Side-chain replacements in a minibinder against an HD domain-containing protein

The target was an HD domain-containing protein from Bacillales.

Target sequence: SDFVEKAPVKKEDMVEKITQYIFEMRNPNIQRLTRHLLNKHQSEFLDYPAATKNHHEFVSGLAHHVVSMLDLAKAIATLYPSLDKDLLYAGVILHDLGKVIELSGPISTTYTLEGNLLGHISIMVNEIGKAADELKIEGEEVLILQHIV

Starting binder sequence: NNVLNPAEEAFFLSLPEGMVDIVREVIRVRVLRAGKRVDEAEVEEELREIRRDIYAEARAIVLRQQQ

Modelled complex:
């Protein structure tokens, strides 16, 4: 088919798209927290689950899902400007990033002890708190992001 | 390929469950920042309106991509 013969969506293109959404954030605390957490787990995030079966190099997995959700979040923010765009974007990015931490890494898909006991949501709440400490961010944004994930 | 397969169409015609939860919480944050009590019925009504509007928008996107 014609689309299959076009250049596939590459990991670098998806990272660029996610980074552009982060760049569009207006709240510097939310932006810094989101960028920090994405950078911290970027390689695992891009490889989780990285390969698509029965497709060329088209990416199917967490990163592609997040990009699709960000496109939807943008549509929502456009239609409903009273909703905090930064929270929509950060919520999408951080919500599933915890799955990367739940698993024992790209080579093994078994759950870590942290993943077995806490789940990806609780893991992400803890990660947001640690990131805020590392970045010395003390605003209400920390609690709000922990609540949204 | 500009033609969506059935799974892609289903995705565009519905608001994913994770997105629903995120939007719900962002609505609540807006209310709390305004110094108001959260009325859960009003939150759910706004969420229904958003779902309806996003459904209509997703359908329009699919139709344009079929050109």
């Amino acid at each position: 088919s014609d689309f299959v013969e076009k250049a596939p969506v590459k990991k670098e293109d998806m990272v660029e798209k996610i980074t552009q959404y982060i760049f569009e954030m207006r709240n510097p605390n939310i932006q810094r927290l989101t960028r920090h957490l994405l950078n911290k787990h970027q390689s695992e995030f891009l490889d989780y689950p990285a390969a698509t079966k029965n497709h060329h190099e088209f990416v199917s997995g967490l990163a592609h899902h997040v990009v699709s959700m960000l496109d939807l979040a943008k549509a929502i923010a456009t239609l409903y400007p009273s909703l905090d765009k930064d929270l929509l974007y950060a919520g999408v990015i951080l919500h599933d990033l915890g799955k990367v931490i739940e698993l024992s890494g790209p080579i093994s898909t078994t759950y870590t002890l942290e993943g077995n006991l806490l789940g990806h949501i609780s893991i992400m709440v803890n990660e947001i708190g640690k990131a805020a400490d590392e970045l010395k961010i003390e605003g209400e944004e920390v609690l709000i992001l922990q609540h949204i994930v | 390929n500009n033609v969506l397969n059935p799974a892609e169409e289903a995705f565009f015609l519905s608001l994913p469950e994770g997105m629903v939860d995120i939007v719900r919480e962002v609505i609540r944050v807006r209310v709390l920042r305004a110094g108001k009590r959260v009325d859960e019925a009003e939150v759910e009504e706004e969420l229904r309106e958003i779902r309806r509007d996003i459904y209509a928008e997703a359908r329009a996107i699919v139709l344009r991509q079929q050109q």

All structures and effects on binding were computed, and none was tested by experiment.

1. The first mutant carried M19G, V23T and R33I. Binder M19 had nestled among the target's M69, L72, A73, I76 and V92, V23 had grazed I76, L83 and L88, and R33 had formed salt bridges with D84 and E140. This form was predicted to grip the target far less tightly, so the start remained the running best. G19, T23 and I33 made only glancing contact. Emptying a hydrophobic patch and removing charge pairing could each have been costly.

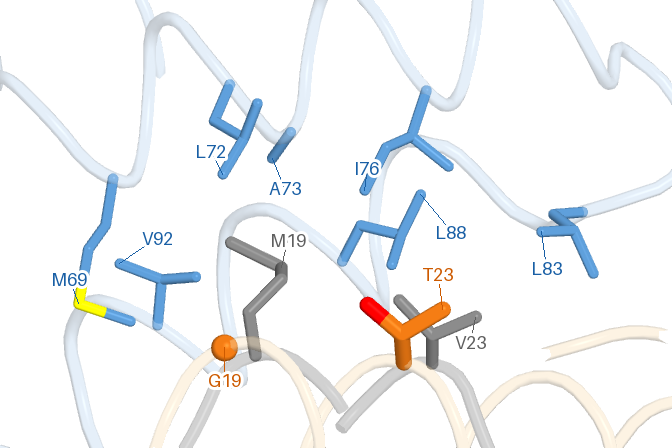
M19G and V23T near target M69, L72, I76 and L88, with old side chains gray, new ones orange and target residues blue. Throughout, dashed lines are the polar contacts of just the one model drawn; the description keeps to bonds found in a majority of the models.

2. Next came E9M and R30N. Binder E9 had no lasting contact, while R30 had leaned on and hydrogen-bonded to target S82. With these replacements, predicted affinity rose, and the mutant became the running best. M9 also stayed free, and N30 bonded to the backbone of S82. Elsewhere, binder F11 met target H64 and binder S14 bonded to H65. The shorter amide may have let the helix seat better, though neither replacement was tested alone.

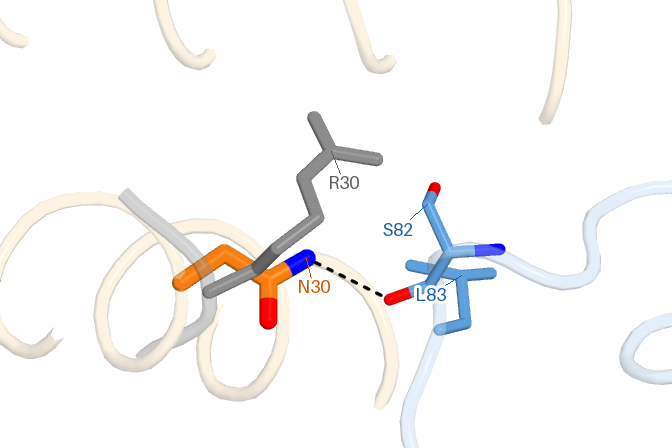
R30N beside target S82 and L83.

3. This mutant combined I22L, I27L and Q65N. Binder I22 had rested on target L88, G91 and V92, I27 had brushed L83, and Q65 had hydrogen-bonded to S68. With all three in place, modeled binding rose, and they were carried into the running best. L22 additionally reached target I148, L27 settled against L83, and N65 let go of S68. Better hydrophobic fit along the first helix probably outweighed the lost bond.

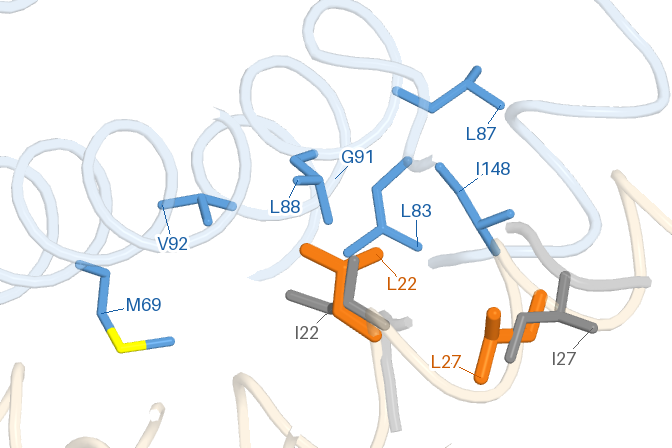
I22L and I27L among target L83, L88, G91, V92 and I148.

4. M19L, L22T and N30Q all fell in the first helix. Binder M19 had touched target M69, L72 and A73, L22 had covered L88, G91, V92 and I148, and N30 had bonded to the S82 backbone. The computed effect was unfavorable for binding. L19 lost M69 and T22 lost I148, although Q30 added a bond to the target's D84 backbone. Shorter reach at 19 and 22 may have loosened the hydrophobic center.

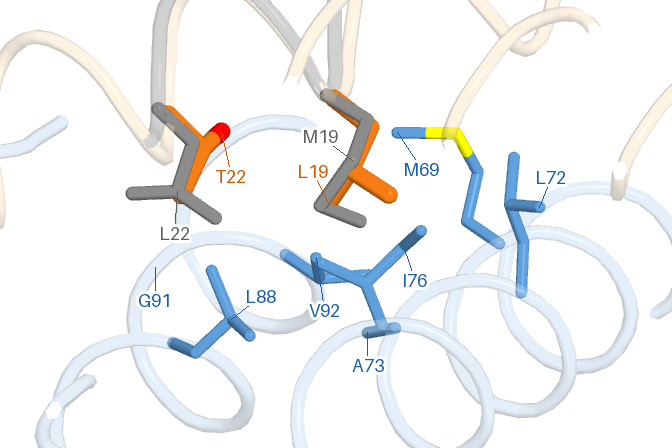
M19L and L22T near target M69, L72, A73, L88 and G91.

5. M19R and R33L replaced the methionine lying on target M69, L72 and A73 and the arginine paired with D84 and E140. The model said they greatly weakened the interface. The binder shifted, with R19 only skimming target H95 and L33 resting on I144. A charge facing a greasy patch and a hydrocarbon facing acids were both plausible causes.

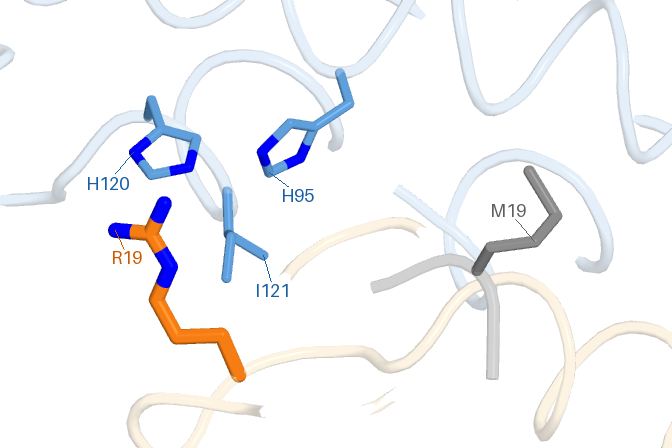
M19R with target H95, H120 and I121, the old binder overlaid on the new pose.

6. L15V and E25D each shortened a side chain. Binder L15 had sat on target S68 and M69, while E25 had hydrogen-bonded to H147 and touched I148. Our model estimated that the pair diminished binding. V15 kept only M69, and D25 only I148. Binder F11 also left target H64 and H65, suggesting that the beginning of the helix had lost support.

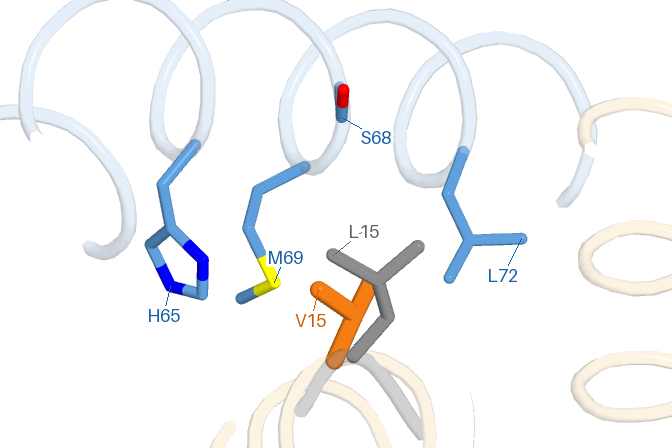
L15V beside target H65, S68, M69 and L72.

7. V26I and I54V altered binder residues that had touched target L83 and I76, respectively. This form was predicted to grip about as tightly, and the running best stood. I26 added target L87 and L88, and V54 kept I76, but binder R33 lost its salt bridge to D84 and binder E57 left I76. The gains and losses may have canceled.

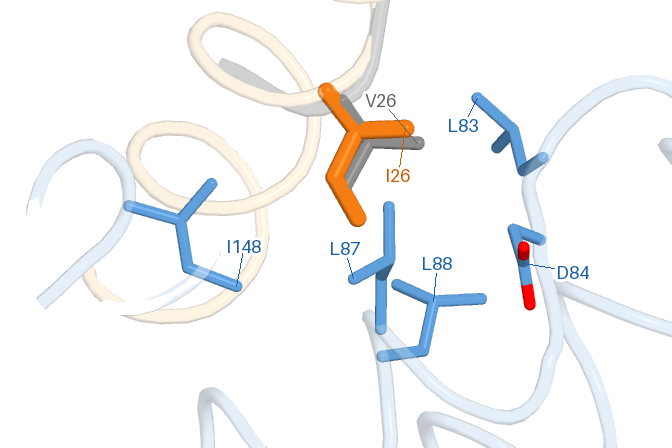
V26I among target L83, D84, L87, L88 and I148.

8. D53L and I54F lay in the second helix. Binder D53 had contacted target L79 and Y80, hydrogen-bonding to the latter, and I54 had touched I76. With these replacements, predicted affinity fell sharply. L53 touched Y80 without the bond, F54 moved to L72, and binder F11 lost target H64, H65 and S68. The bulky ring may have disturbed how the helices sat, but its effect was not isolated.

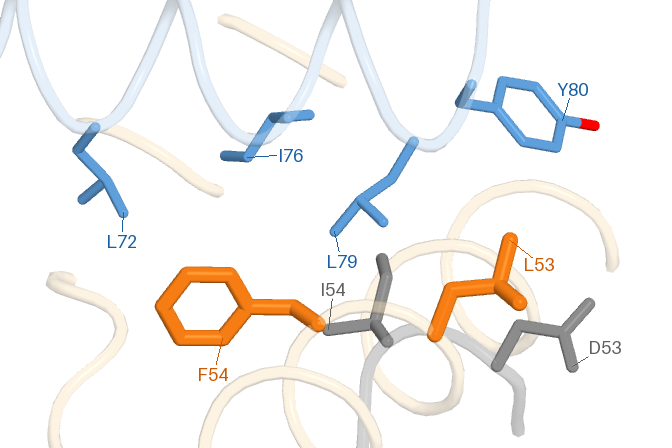
D53L and I54F with target L72, I76, L79 and Y80, the old binder overlaid on the new pose.

9. E25D, E49D and E57P came together. Binder E25 had engaged target H147 and I148, E49 had grazed Y80, and E57 had lain across A75, I76 and L79. With these in place, computed binding fell. D25 lost the H147 bond, the D49 backbone bonded to Y80, and P57 touched L72 and A75. Proline, which lacks a backbone hydrogen-bond donor, may have strained the second helix.

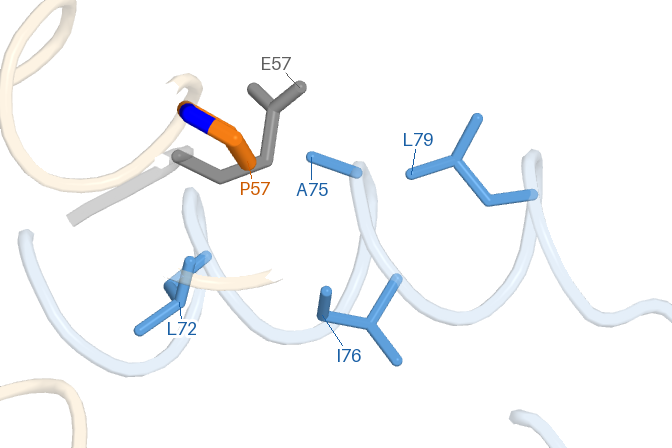
E57P near target L72, A75, I76 and L79.

10. The next mutant carried E25M, L27K and I50F. Binder E25 had contacted target H147 and I148, L27 had touched L83, and I50 had touched Y80. The predicted effect was roughly neutral for binding, leaving the running best unchanged. M25 kept its partners without the hydrogen bond, K27 scarcely reached L83, and F50 spanned Y80 and L83. The ring may have offset losses that included binder R33's salt bridge to target D84.

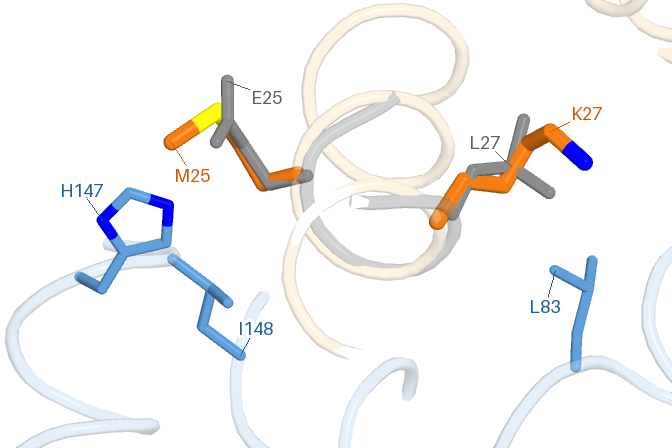
E25M and L27K with target L83, H147 and I148.

11. L15T, D53V and Q66D followed. Binder L15 had rested on target S68 and M69, D53 had engaged L79 and Y80, and Q66, in the tail, had no regular partner. The model said the combination weakened the interface. T15 touched H65 and M69, V53 kept only a nonpolar contact with Y80, and D66 stayed free. Binder S14 stopped bonding to target H65, perhaps because threonine supported that stretch less well than leucine.

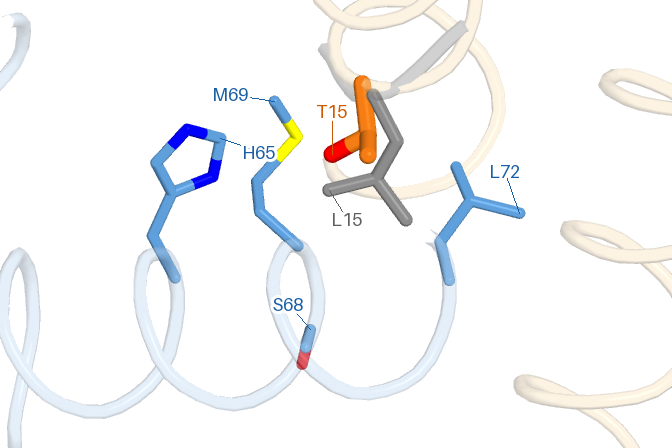
L15T beside target H65, S68, M69 and L72.

12. A7L and L15K changed an alanine with no stable contact and the leucine lying on target S68 and M69. Our model estimated that they diminished binding. L7 remained unengaged, while K15 traded S68 for H65, and binder F11 lost target H64 and S68. Position 15 was thus the likelier cause, with a flexible, charged chain apparently a poor substitute for leucine.

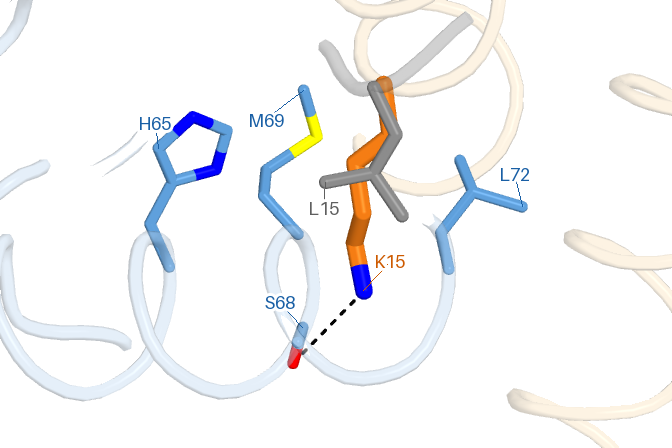
L15K beside target H65, S68, M69 and L72.

13. S14E, L15M and E57R involved both helices. Binder S14 had hydrogen-bonded to target H65, L15 had touched S68 and M69, and E57 had covered A75, I76 and L79. This form was predicted to hold the target much less tightly. The binder moved, leaving E14 without a partner, M15 brushing L72 and I76, and R57 on L79 alone. Longer side chains near H65 may have dislodged it, though the movement obscured each replacement's share.

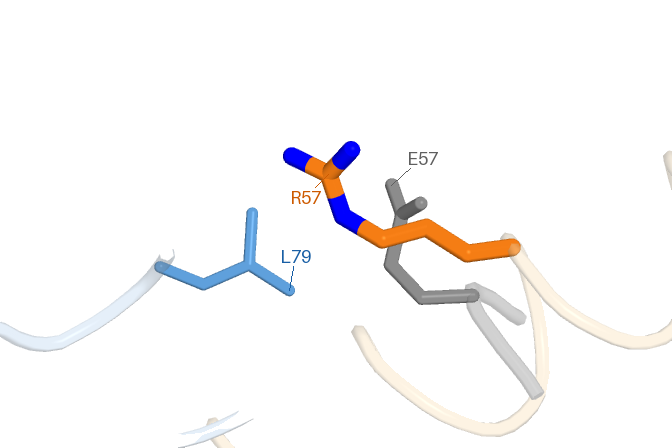
E57R with target L79, the old binder overlaid on the new pose.

14. This mutant combined R33L, D53E and I61K. Binder R33 had paired with target D84 and E140, D53 had engaged L79 and Y80, and I61 had leaned on D71 and L72. With these replacements, expected affinity fell steeply. L33 touched only I144, E53 met Y80 without a hydrogen bond, and K61 came away from the target. Losing charge pairing at one end of the interface and hydrophobic contact at the other probably added up.

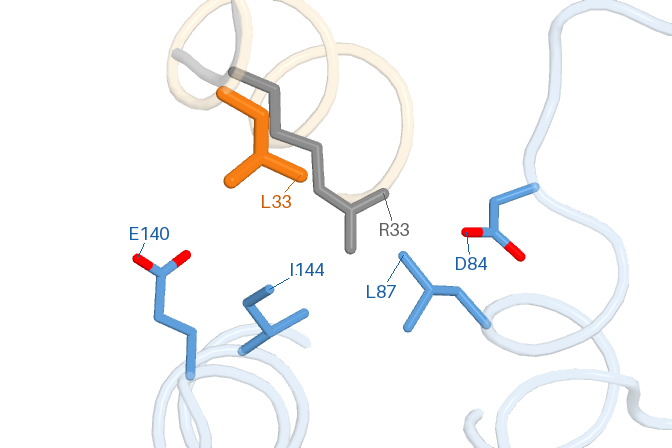
R33L among target D84, L87, E140 and I144.

15. L22I and E25R replaced the leucine on target L88, G91, V92 and I148 and the glutamate on H147 and I148. With both in place, predicted binding stayed about level, and neither was kept. I22 gave up I148, while R25 lay along H147 and I148 and bonded to the H147 backbone. Position 25 did not appear to need a negative charge.

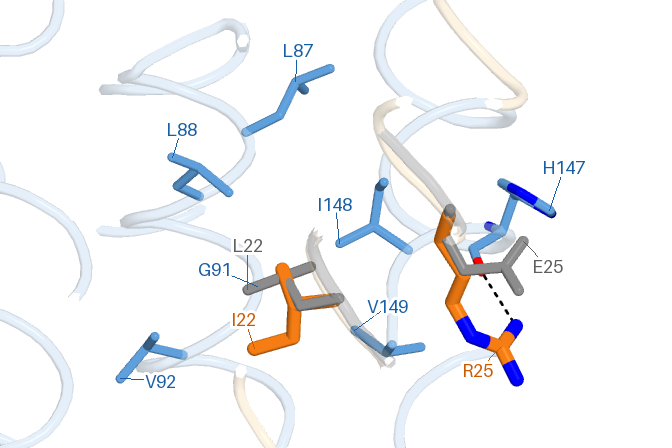
L22I and E25R near target L88, G91, V92, H147 and I148.

16. E49Q and D53V each removed a charge. Binder E49 had skimmed target Y80, and D53 had bonded to Y80 and touched L79. The computed effect on binding was about neutral, so the running best stood. Q49 still skimmed Y80, and V53 touched it without a bond. That hydrogen bond therefore looked dispensable, pointing to L15T as the likelier problem in mutant 11.

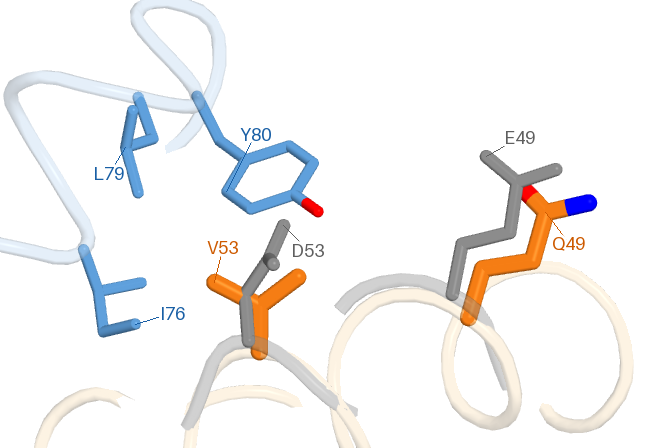
D53V and E49Q with target I76, L79 and Y80.

17. V29I, N30Q and V31T changed consecutive residues. Binder V29 had touched target I144, N30 had bonded to the S82 backbone, and V31 had no lasting contact. The model said the interface remained about as strong, and the running best was retained. I29 added H147 and I148, Q30 added L83 and the D84 backbone, and T31 stayed free. The contacts did not clearly explain the lack of gain, although binder E25 lost target I148 and binder V26 lost L83.

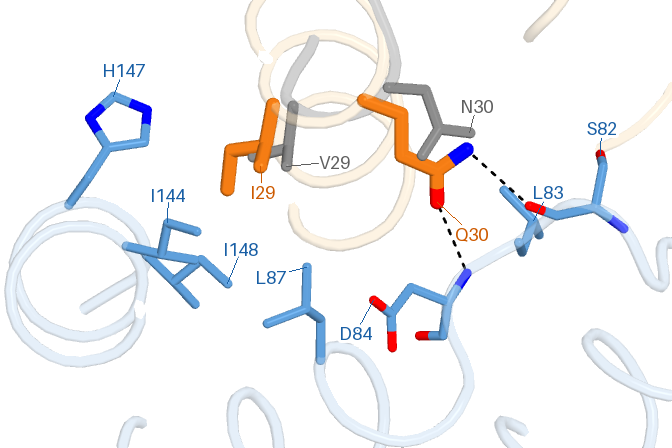
V29I and N30Q near target S82, L83, D84, I144, H147 and I148.

18. L22I, E25P and N65Q were tried together. Binder L22 had covered target L88, G91, V92 and I148, E25 had engaged H147 and I148, and N65 had no regular partner. Our model estimated that binding was essentially unchanged. I22 lost I148, P25 rested on H147 and I148, and Q65 bonded to target S68. Binder V26 also gained target L87 and L88, perhaps offsetting any cost of a proline in the helix.

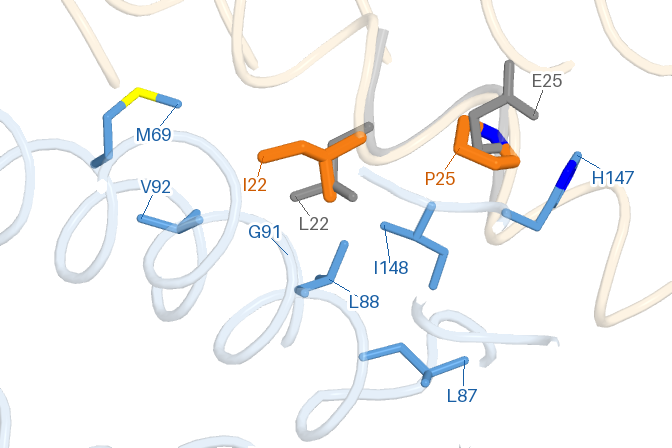
L22I and E25P near target L88, G91, V92, H147 and I148.

The overall best was mutant 3, which carried E9M, I22L, I27L, R30N and Q65N and was predicted to bind far better than the start.

Final binder sequence: NNVLNPAEMAFFLSLPEGMVDLVREVLRVNVLRAGKRVDEAEVEEELREIRRDIYAEARAIVLRNQQ

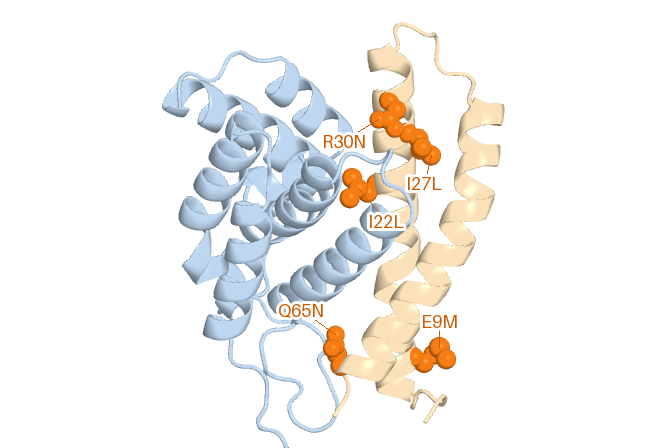
The final complex, with the target pale blue, the binder pale orange and side chains that differ from the start as orange spheres.

The predictions favored a hydrophobic face on the binder's first helix, with leucine at 15 against target S68 and M69, methionine at 19 against M69, L72 and A73, and leucine or isoleucine at 22 against L88, G91 and V92. Binder V23, V26 and L27 covered target L83. At one end of this face, binder F11 and S14 held target H65. At the other, an amide at 30 met the target's S82 backbone, and arginine at 33 faced D84 and E140. On the second helix, the favored pattern was a hydrophobic residue at 50 on target Y80, a modest aliphatic one at 54 on I76, and isoleucine at 61 on D71 and L72.

Binder position 25 accepted varied chemistry, although both mutants with aspartate there fared worse, and 53 tolerated valine. The predictions disfavored mutants that replaced binder L15, M19, R33 or E57, or that placed glutamate at 14, threonine at 22, phenylalanine at 54 or lysine at 61. Because every mutant combined replacements, these preferences for single positions remained inferences.